# Nanobody replacements at the ShcA interface

The target is the Pseudomonas type III chaperone ShcA: MSSLFYKTLLDDFSRSMEMHALVFDDKGACNLIIDKAFALTLLRDDTHQRLLLIGLLEPHEDLPLQRLLAGALNPLVNAGPGIGWDDQSGLYHAYQSIPREKVSVEMLKLEIAGLVEWMRCWREART

Starting nanobody, numbered sequentially along its chain: QVQLQESGGGLVQPGGSLRLSCAASGFTSNYWIMSWVRQAPGEGREWVSSIVVVNGDTYYADSVKGRFTIARDNVKNTLYLLMDSLKSDDTAVYYCARHDLAGVLSSWGQGTQVTVSS

The predicted pose of the binder on its target:
Amino acid sequence: MSSLFYKTLLDDFSRSMEMHALVFDDKGACNLIIDKAFALTLLRDDTHQRLLLIGLLEPHEDLPLQRLLAGALNPLVNAGPGIGWDDQSGLYHAYQSIPREKVSVEMLKLEIAGLVEWMRCWREART
Amino acid sequence: QVQLQESGGGLVQPGGSLRLSCAASGFTSNYWIMSWVRQAPGEGREWVSSIVVVNGDTYYADSVKGRFTIARDNVKNTLYLLMDSLKSDDTAVYYCARHDLAGVLSSWGQGTQVTVSS
């Protein structure tokens, strides 16, 4: 049931995006590249009934940590991604989620486009 | 299932060079970050370098920029760390890691000792 839903979701999404067929691996992850420049992972979180969108971000050597923290807590931008720094890989990650009951091809397209645009602004701000 | 094994460590003089290797068996196509992390005696782990497998982008800690090069051989599924201009501060056990989920999960090797002594 859940696996058929997500298989159908990725089949329809892949077709609508004119991409190769996408599949979740045995860990519930699906890697994709948007616009040949933005690395994303879709991750099933069946325990919390959601689909996670995770974007890889370059290190931002000149970005003050205080500004990064303020952005994460900005109440005027409720829908912004969560930001994390992984000291094991040295990379930043942007996280967003879609509740299972709201997951659809249209919602996935919308959330990916929003996350990619946010990531594009991140790259343009790294000086 | 996934096994990572580092090699190529050893004793070297300051200014010397080493190439570390990390052989991986059971690699799947659904991983996308490999990294090197080191730990000096009595200290915490320090991230050294990463490569994003899907596009080849590389990243380095400030302490090693310009001296170290991370590289991956896609055919052999082997990760390398080319270390030049070694300093005594580089003395550590070097670990190879693979991140299967955007840096949330890690698989680790057992480490290889690098010792830089005058």
């Amino acid at each position: 049931m859940s696996s058929l839903f997500y298989k159908t979701l990725l089949d329809d999404f892949s077709r609508s995006m004119e991409m190769h067929a996408l599949v979740f691996d045995d860990k519930g992850a699906c890697n994709l590249i948007i616009d040949k420049a933005f690395a994303l992972t879709l991750l099933r979180d069946d325990t919390h009934q959601r689909l996670l969108l995770i974007g890889l971000l370059e290190p931002h050597e000149d970005l003050p940590l205080q500004r990064l923290l303020a952005g994460a807590l900005n109440p005027l931008v409720n829908a912004g991604p969560g930001i994390g720094w992984d000291d094991q890989s040295g990379l930043y990650h942007a996280y967003q989620s879609i509740p299972r009951e709201k997951v659809s091809v249209e919602m996935l397209k919308l959330e990916i486009a929003g996350l990619v645009e946010w990531m594009r602004c991140w790259r343009e701000a790294r000086t | 299932q996934v096994q990572l094994q580092e090699s190529g460590g050893g004793l070297v003089q300051p200014g010397g060079s080493l190439r570390l290797s990390c052989a991986a068996s059971g690699f799947t196509s659904n991983y996308w970050i490999m990294s090197w992390v080191r730990q000096a005696p009595g200290e915490g782990r320090e991230w050294v370098s990463s490569i994003v497998v899907v596009n080849g982008d590389t990243y380095y800690a400030d302490s090693v920029k310009g001296r170290f090069t991370i590289a991956r051989d896609n055919v052999k599924n082997t990760l390398y760390l080319l270390m030049d201009s070694l300093k005594s501060d580089d003395t550590a056990v070097y670990y190879c890691a693979r991140h299967d989920l955007a840096g949330v999960l890690s698989s680790w090797g057992q480490g290889t000792q690098v010792t830089v002594s005058s």

All structures and binding effects here come from computation rather than experiment.

## 1. W32L

Q: In the binder's CDR1, W32 hydrogen-bonds to target N31 and T41 and rests against N31, A39 and L56. What does W32L do?

A: Predicted affinity is essentially unchanged, so the start remains the working design. Leucine only grazes target N31, and binder N30 loses target D25. The large ring appears dispensable despite its contacts.

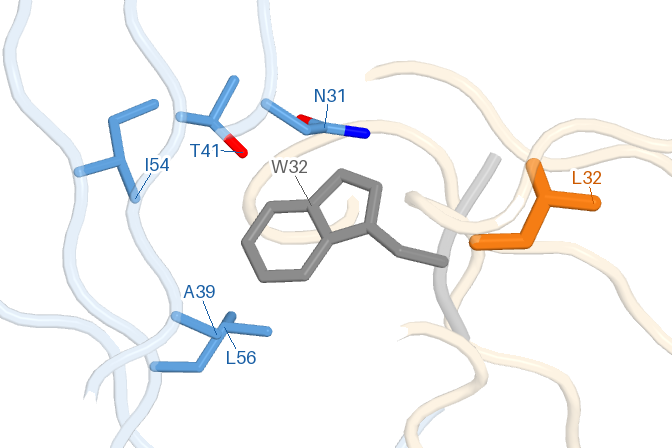
W32L, old side chain gray and new orange, with target N31, A39, T41 and L56 in blue. Only one of the repeated predictions is pictured each time, with dashes for its possible hydrogen bonds; only those that persist from model to model count as bonds in the text.

## 2. W32L/L105S

Q: Binder L105, in CDR3, has no lasting target contact. What happens when L105S accompanies W32L?

A: Predicted affinity increases greatly, and this becomes the working design. S105 hydrogen-bonds to target D25, L32 meets target N31 and A39, and the binder's L101 backbone bonds to target T41 and H93. Since W32L alone is neutral, serine probably drives the gain, perhaps by letting CDR3 settle closer.

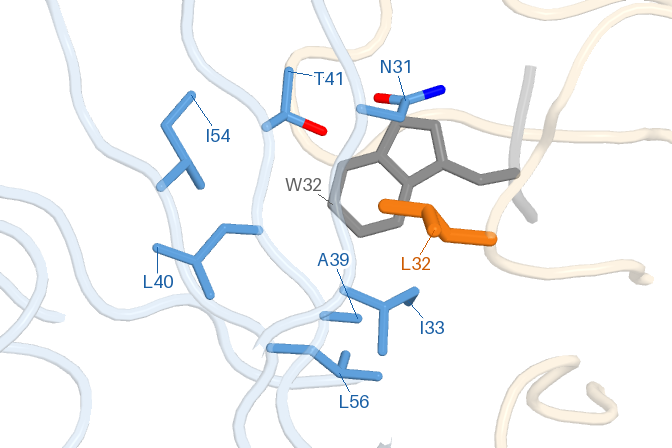
W32L beside target N31, A39, T41 and L56.

## 3. N30G/V54W

Q: The backbone of N30 (CDR1) bonds to target N31, while V54 (CDR2) touches target I33, K36 and A37. How does N30G/V54W fare?

A: The predicted effect is neutral, and neither replacement is kept. Glycine preserves the backbone bond. W54 reaches target A39 as binder L32 loses it, possibly an even trade.

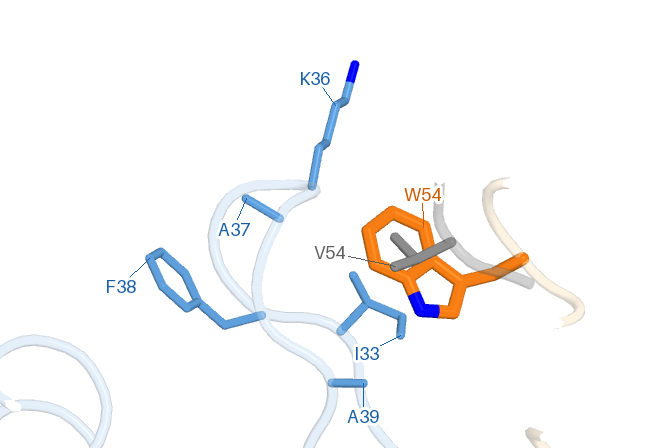
V54W beside target I33, K36, A37 and A39.

## 4. D57R

Q: D57, in CDR2, makes no persistent contact with ShcA. Does reversing its charge with D57R matter?

A: The mutant outperforms the working design in silico and replaces it. R57 only brushes target E58, but binder N55 and Y59 gain hydrogen bonds to that glutamate, and V52 settles against it. Swapping a negative charge for a positive one likely eases CDR2's approach to this acid.

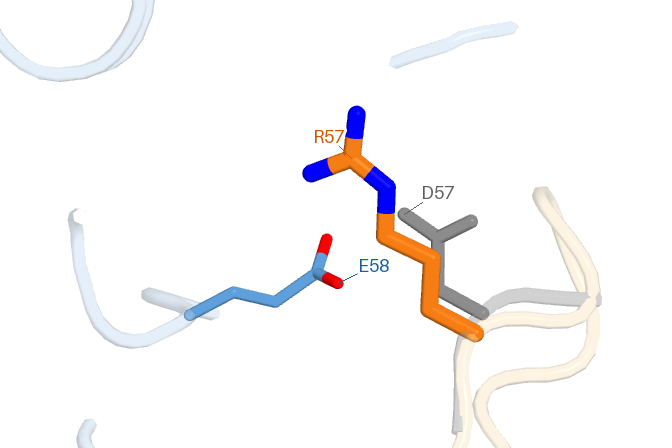
D57R with target E58.

## 5. V52I/V54I/N55T

Q: Within CDR2, V52 touches target L56 and E58, V54 touches target I33 and A37, and N55 hydrogen-bonds to target E58. What follows from V52I/V54I/N55T?

A: Predicted affinity decreases sharply, and the working design stands. I52 adds target L91, but I54 loses target A37 and T55 lets go of E58. The missing hydrogen bond may contribute, though no replacement is tested alone.

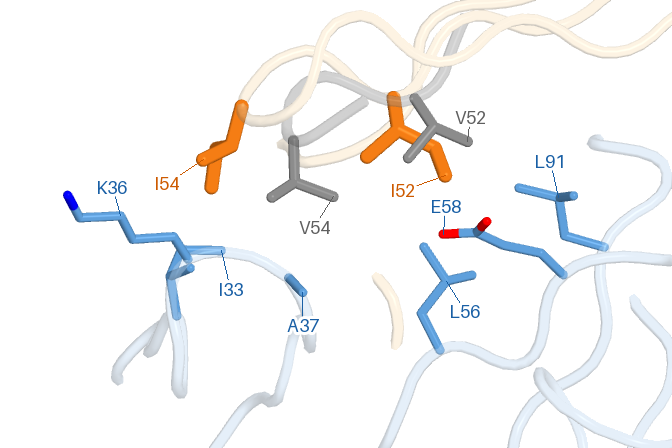
V52I and V54I among target I33, A37, L56, E58 and L91.

## 6. Y59F/A102V/S105D

Q: Y59 (CDR2) hydrogen-bonds to target E58 and also lies against P59 and L91. In CDR3, A102 touches target L43, and S105 bonds to target D25. What about Y59F/A102V/S105D?

A: The predicted effect is strongly negative, so the mutant is dropped. F59 and V102 retain their packing, but phenylalanine lacks the hydroxyl that bonds to E58. D105 exchanges the D25 bond for a salt bridge to target K27. The lost bonds, and an acid placed near D25, plausibly outweigh that bridge.

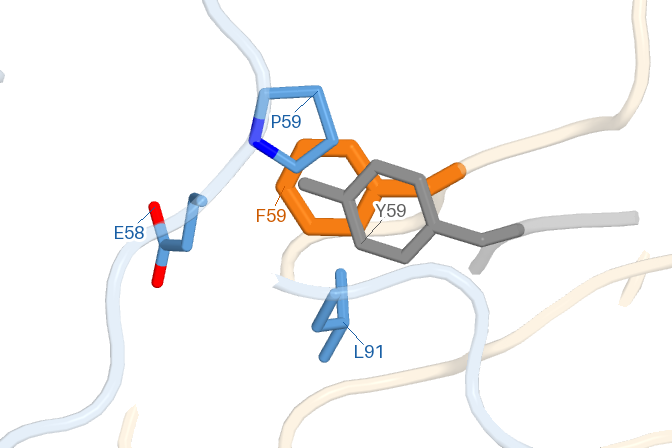
Y59F beside target E58, P59 and L91.

## 7. Y31R/L32F/R57Y

Q: In CDR1, Y31 grazes target N31, and L32 contacts target N31 and A39. R57 (CDR2) brushes target E58. How does Y31R/L32F/R57Y compare?

A: It underperforms badly in silico and is set aside. No reliable binding arrangement emerges, so contacts cannot explain the result.

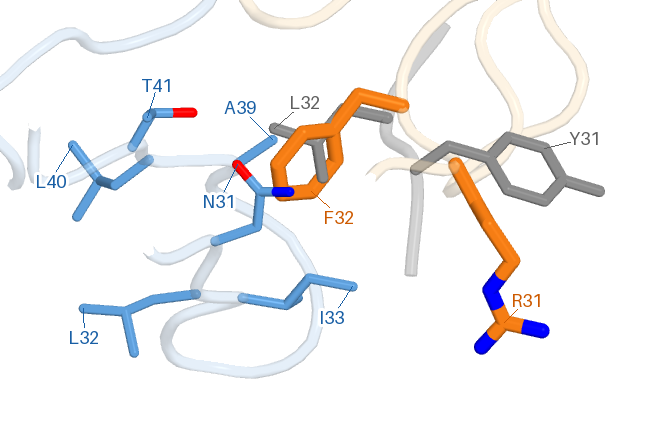
Y31R and L32F near target N31, I33, A39 and T41.

## 8. V52I/V54I/A102P

Q: The CDR2 valines touch target L56, E58, I33 and A37, and A102 in CDR3 touches target L43. What does V52I/V54I/A102P do?

A: It is expected to hurt binding and is not kept. The isoleucines again gain target L91 and lose A37. P102 moves to target H93, while binder L101 loses target L40 and its backbone bond to T41. Both mutants carrying the isoleucine pair fall behind, making it a suspect, though proline may also distort CDR3.

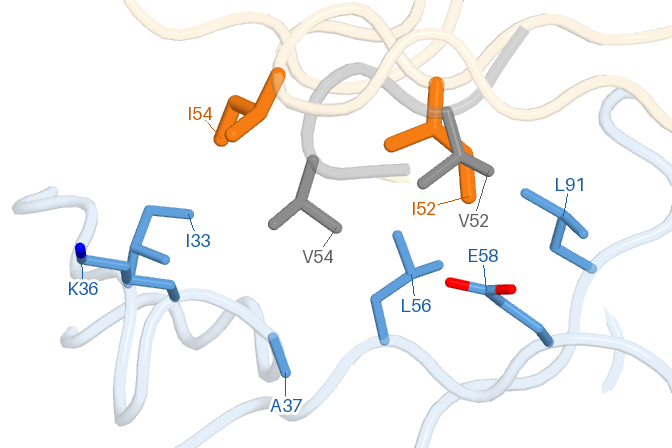
V52I and V54I with target I33, A37, L56 and L91.

## 9. L101I/S105P

Q: In CDR3, L101 lies against target L40, T41, I54, G55 and L56, its backbone bonding to T41. S105 bonds to target D25. What is the effect of L101I/S105P?

A: Predicted affinity decreases steeply, leaving the working design in place. The complex cannot be modelled with confidence. Isoleucine branches closer to the backbone and proline is rigid, so either might disturb the loop.

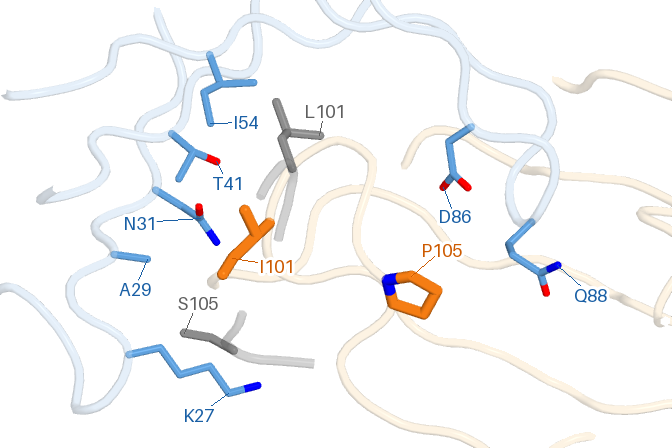
L101I and S105P near target K27, N31, T41 and I54.

## 10. Y31D/S50Y/D100L

Q: Y31 (CDR1) skims target N31, S50 (CDR2) bonds to the backbone of target S89, and D100 (CDR3) touches target T41. How does Y31D/S50Y/D100L fare?

A: The predicted effect is large and negative, and nothing carries forward. The binder's placement is uncertain, so crowding by tyrosine in serine's small space is only a guess.

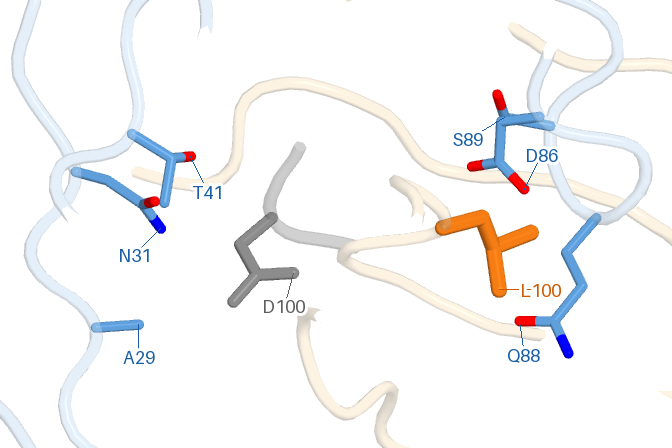
D100L, overlaid on the earlier design's pose, with target A29, N31, T41 and Q88.

## 11. L101P

Q: Binder L101 in CDR3 spans target L40, T41 and I54 through L56. What does L101P do by itself?

A: Predicted affinity decreases, so leucine stays. Proline packs against only target A39 and L56, and the backbone bond switches from target T41 to H93. Its compact ring probably covers these strands less well, and it has no backbone NH to donate.

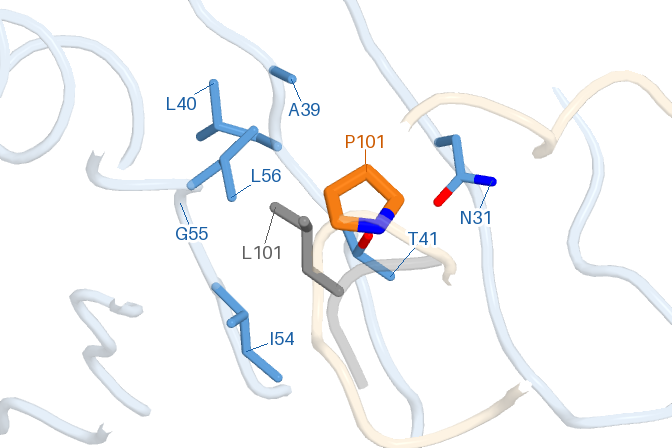
L101P among target A39, L40, T41, I54 and L56.

## 12. S50I/L101F

Q: S50 (CDR2) bonds to the target's S89 backbone, and L101 (CDR3) covers the strands around target T41 and I54. What comes of S50I/L101F?

A: The pair is expected to hurt binding considerably and is discarded. The binder shifts, with I50 against target L91 and F101 against target I33 and A39. Losing serine's hydroxyl, or fitting a ring into leucine's place, could be responsible.

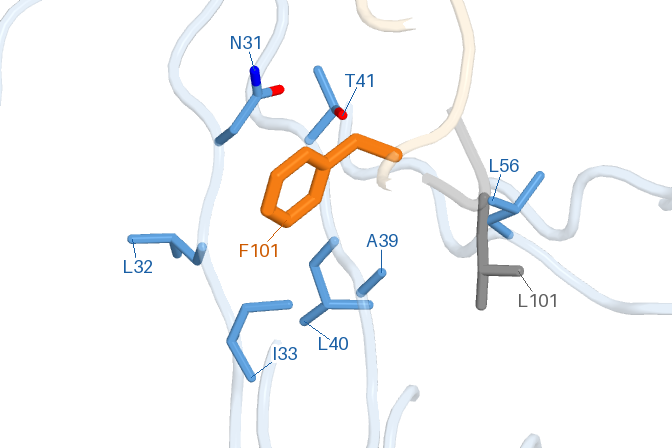
L101F, with the old binder overlaid on the new pose, near target I33, A39 and T41.

## 13. L32Y/L101D

Q: L32 (CDR1) meets target N31 and A39, while L101 (CDR3) contacts a patch including target L40, I54 and L56. How does L32Y/L101D compare?

A: It underperforms by a wide margin in silico, and both leucines stay. The binder moves, and Y32 has no stable partner. D101 bonds to target N31 and T41 but lies near the like-charged D25. A carboxylate is likely a poor substitute for hydrophobic packing.

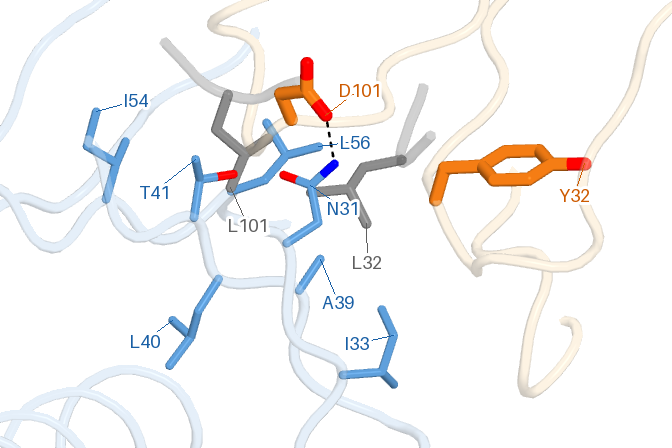
L32Y and L101D with target N31, A39, T41 and I54.

## 14. L32Y/N55S

Q: L32 (CDR1) touches target N31 and A39, and N55 (CDR2) bonds to target E58. What does L32Y/N55S do?

A: Predicted affinity decreases greatly, and the working design is unchanged. Y32 again finds no partner, S55 scarcely reaches E58, and binder R57 nears the like-charged target R123. A new salt bridge from binder K65 to target E61 apparently cannot compensate. Either replacement may be at fault.

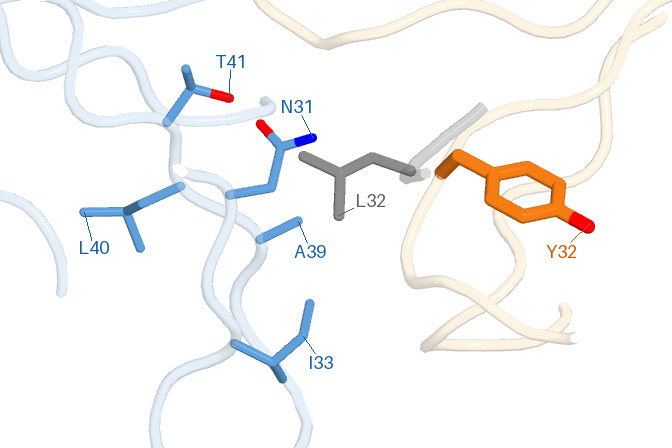
L32Y beside target N31, I33 and A39.

## 15. V54Y/Y59H/D100Y

Q: In CDR2, V54 touches target I33 and A37, while Y59 bonds to target E58 and contacts P59 and L91. D100 (CDR3) touches target T41. What follows from V54Y/Y59H/D100Y?

A: The predicted effect is positive, and this becomes the working design. Y54 adds target A39 and a hydrogen bond to the A37 backbone. H59 preserves tyrosine's contacts. Y100 bonds to target D25 and lies along K27 and A29. The new tyrosines plausibly outweigh the loss of binder L101's backbone bond to T41, but no single replacement can be credited.

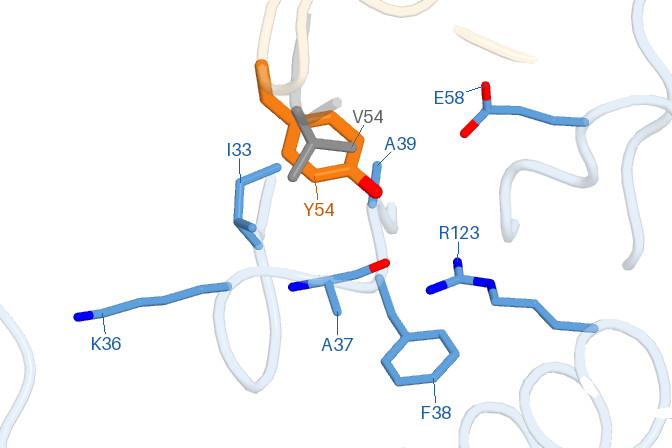
V54Y beside target I33, K36, A37 and A39.

## What ShcA wants from a binder

The best design carries W32L/V54Y/D57R/Y59H/D100Y/L105S and far outperforms the start in silico: QVQLQESGGGLVQPGGSLRLSCAASGFTSNYLIMSWVRQAPGEGREWVSSIVVYNGRTHYADSVKGRFTIARDNVKNTLYLLMDSLKSDDTAVYYCARHYLAGVSSSWGQGTQVTVSS

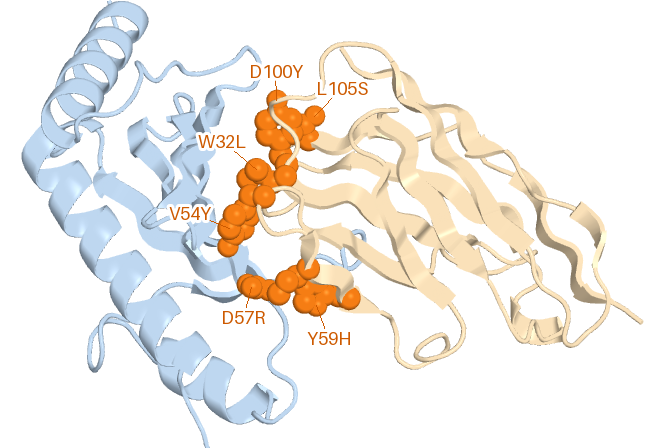
The final complex, target pale blue and binder pale orange, with side chains that differ from the start as orange spheres.

In CDR3, the predictions favor leucine at 101, against target L40, I54 and L56. They also favor small, polar serine at 105, which ends up against target K27 while binder Y100 and N30 bond to D25.

In CDR2, they favor surrounding target E58 with hydrogen-bond donors, asparagine at 55 and tyrosine or histidine at 59. Arginine at 57 adds a salt bridge to it in the best design. Position 54 has room for an aromatic ring beside target I33, A37 and A39. Binder I33, S35, W47, S50, H99 and W108 hold the target stretch from Q88 to L91, though only S50 is varied, and never alone.

The predictions argue against proline at 101 and aspartate at 57. Less directly, combined mutants caution against other replacements of L101, phenylalanine or tyrosine at 32, bulk at 50, paired isoleucines at 52 and 54, and giving up hydrogen bonds to target E58.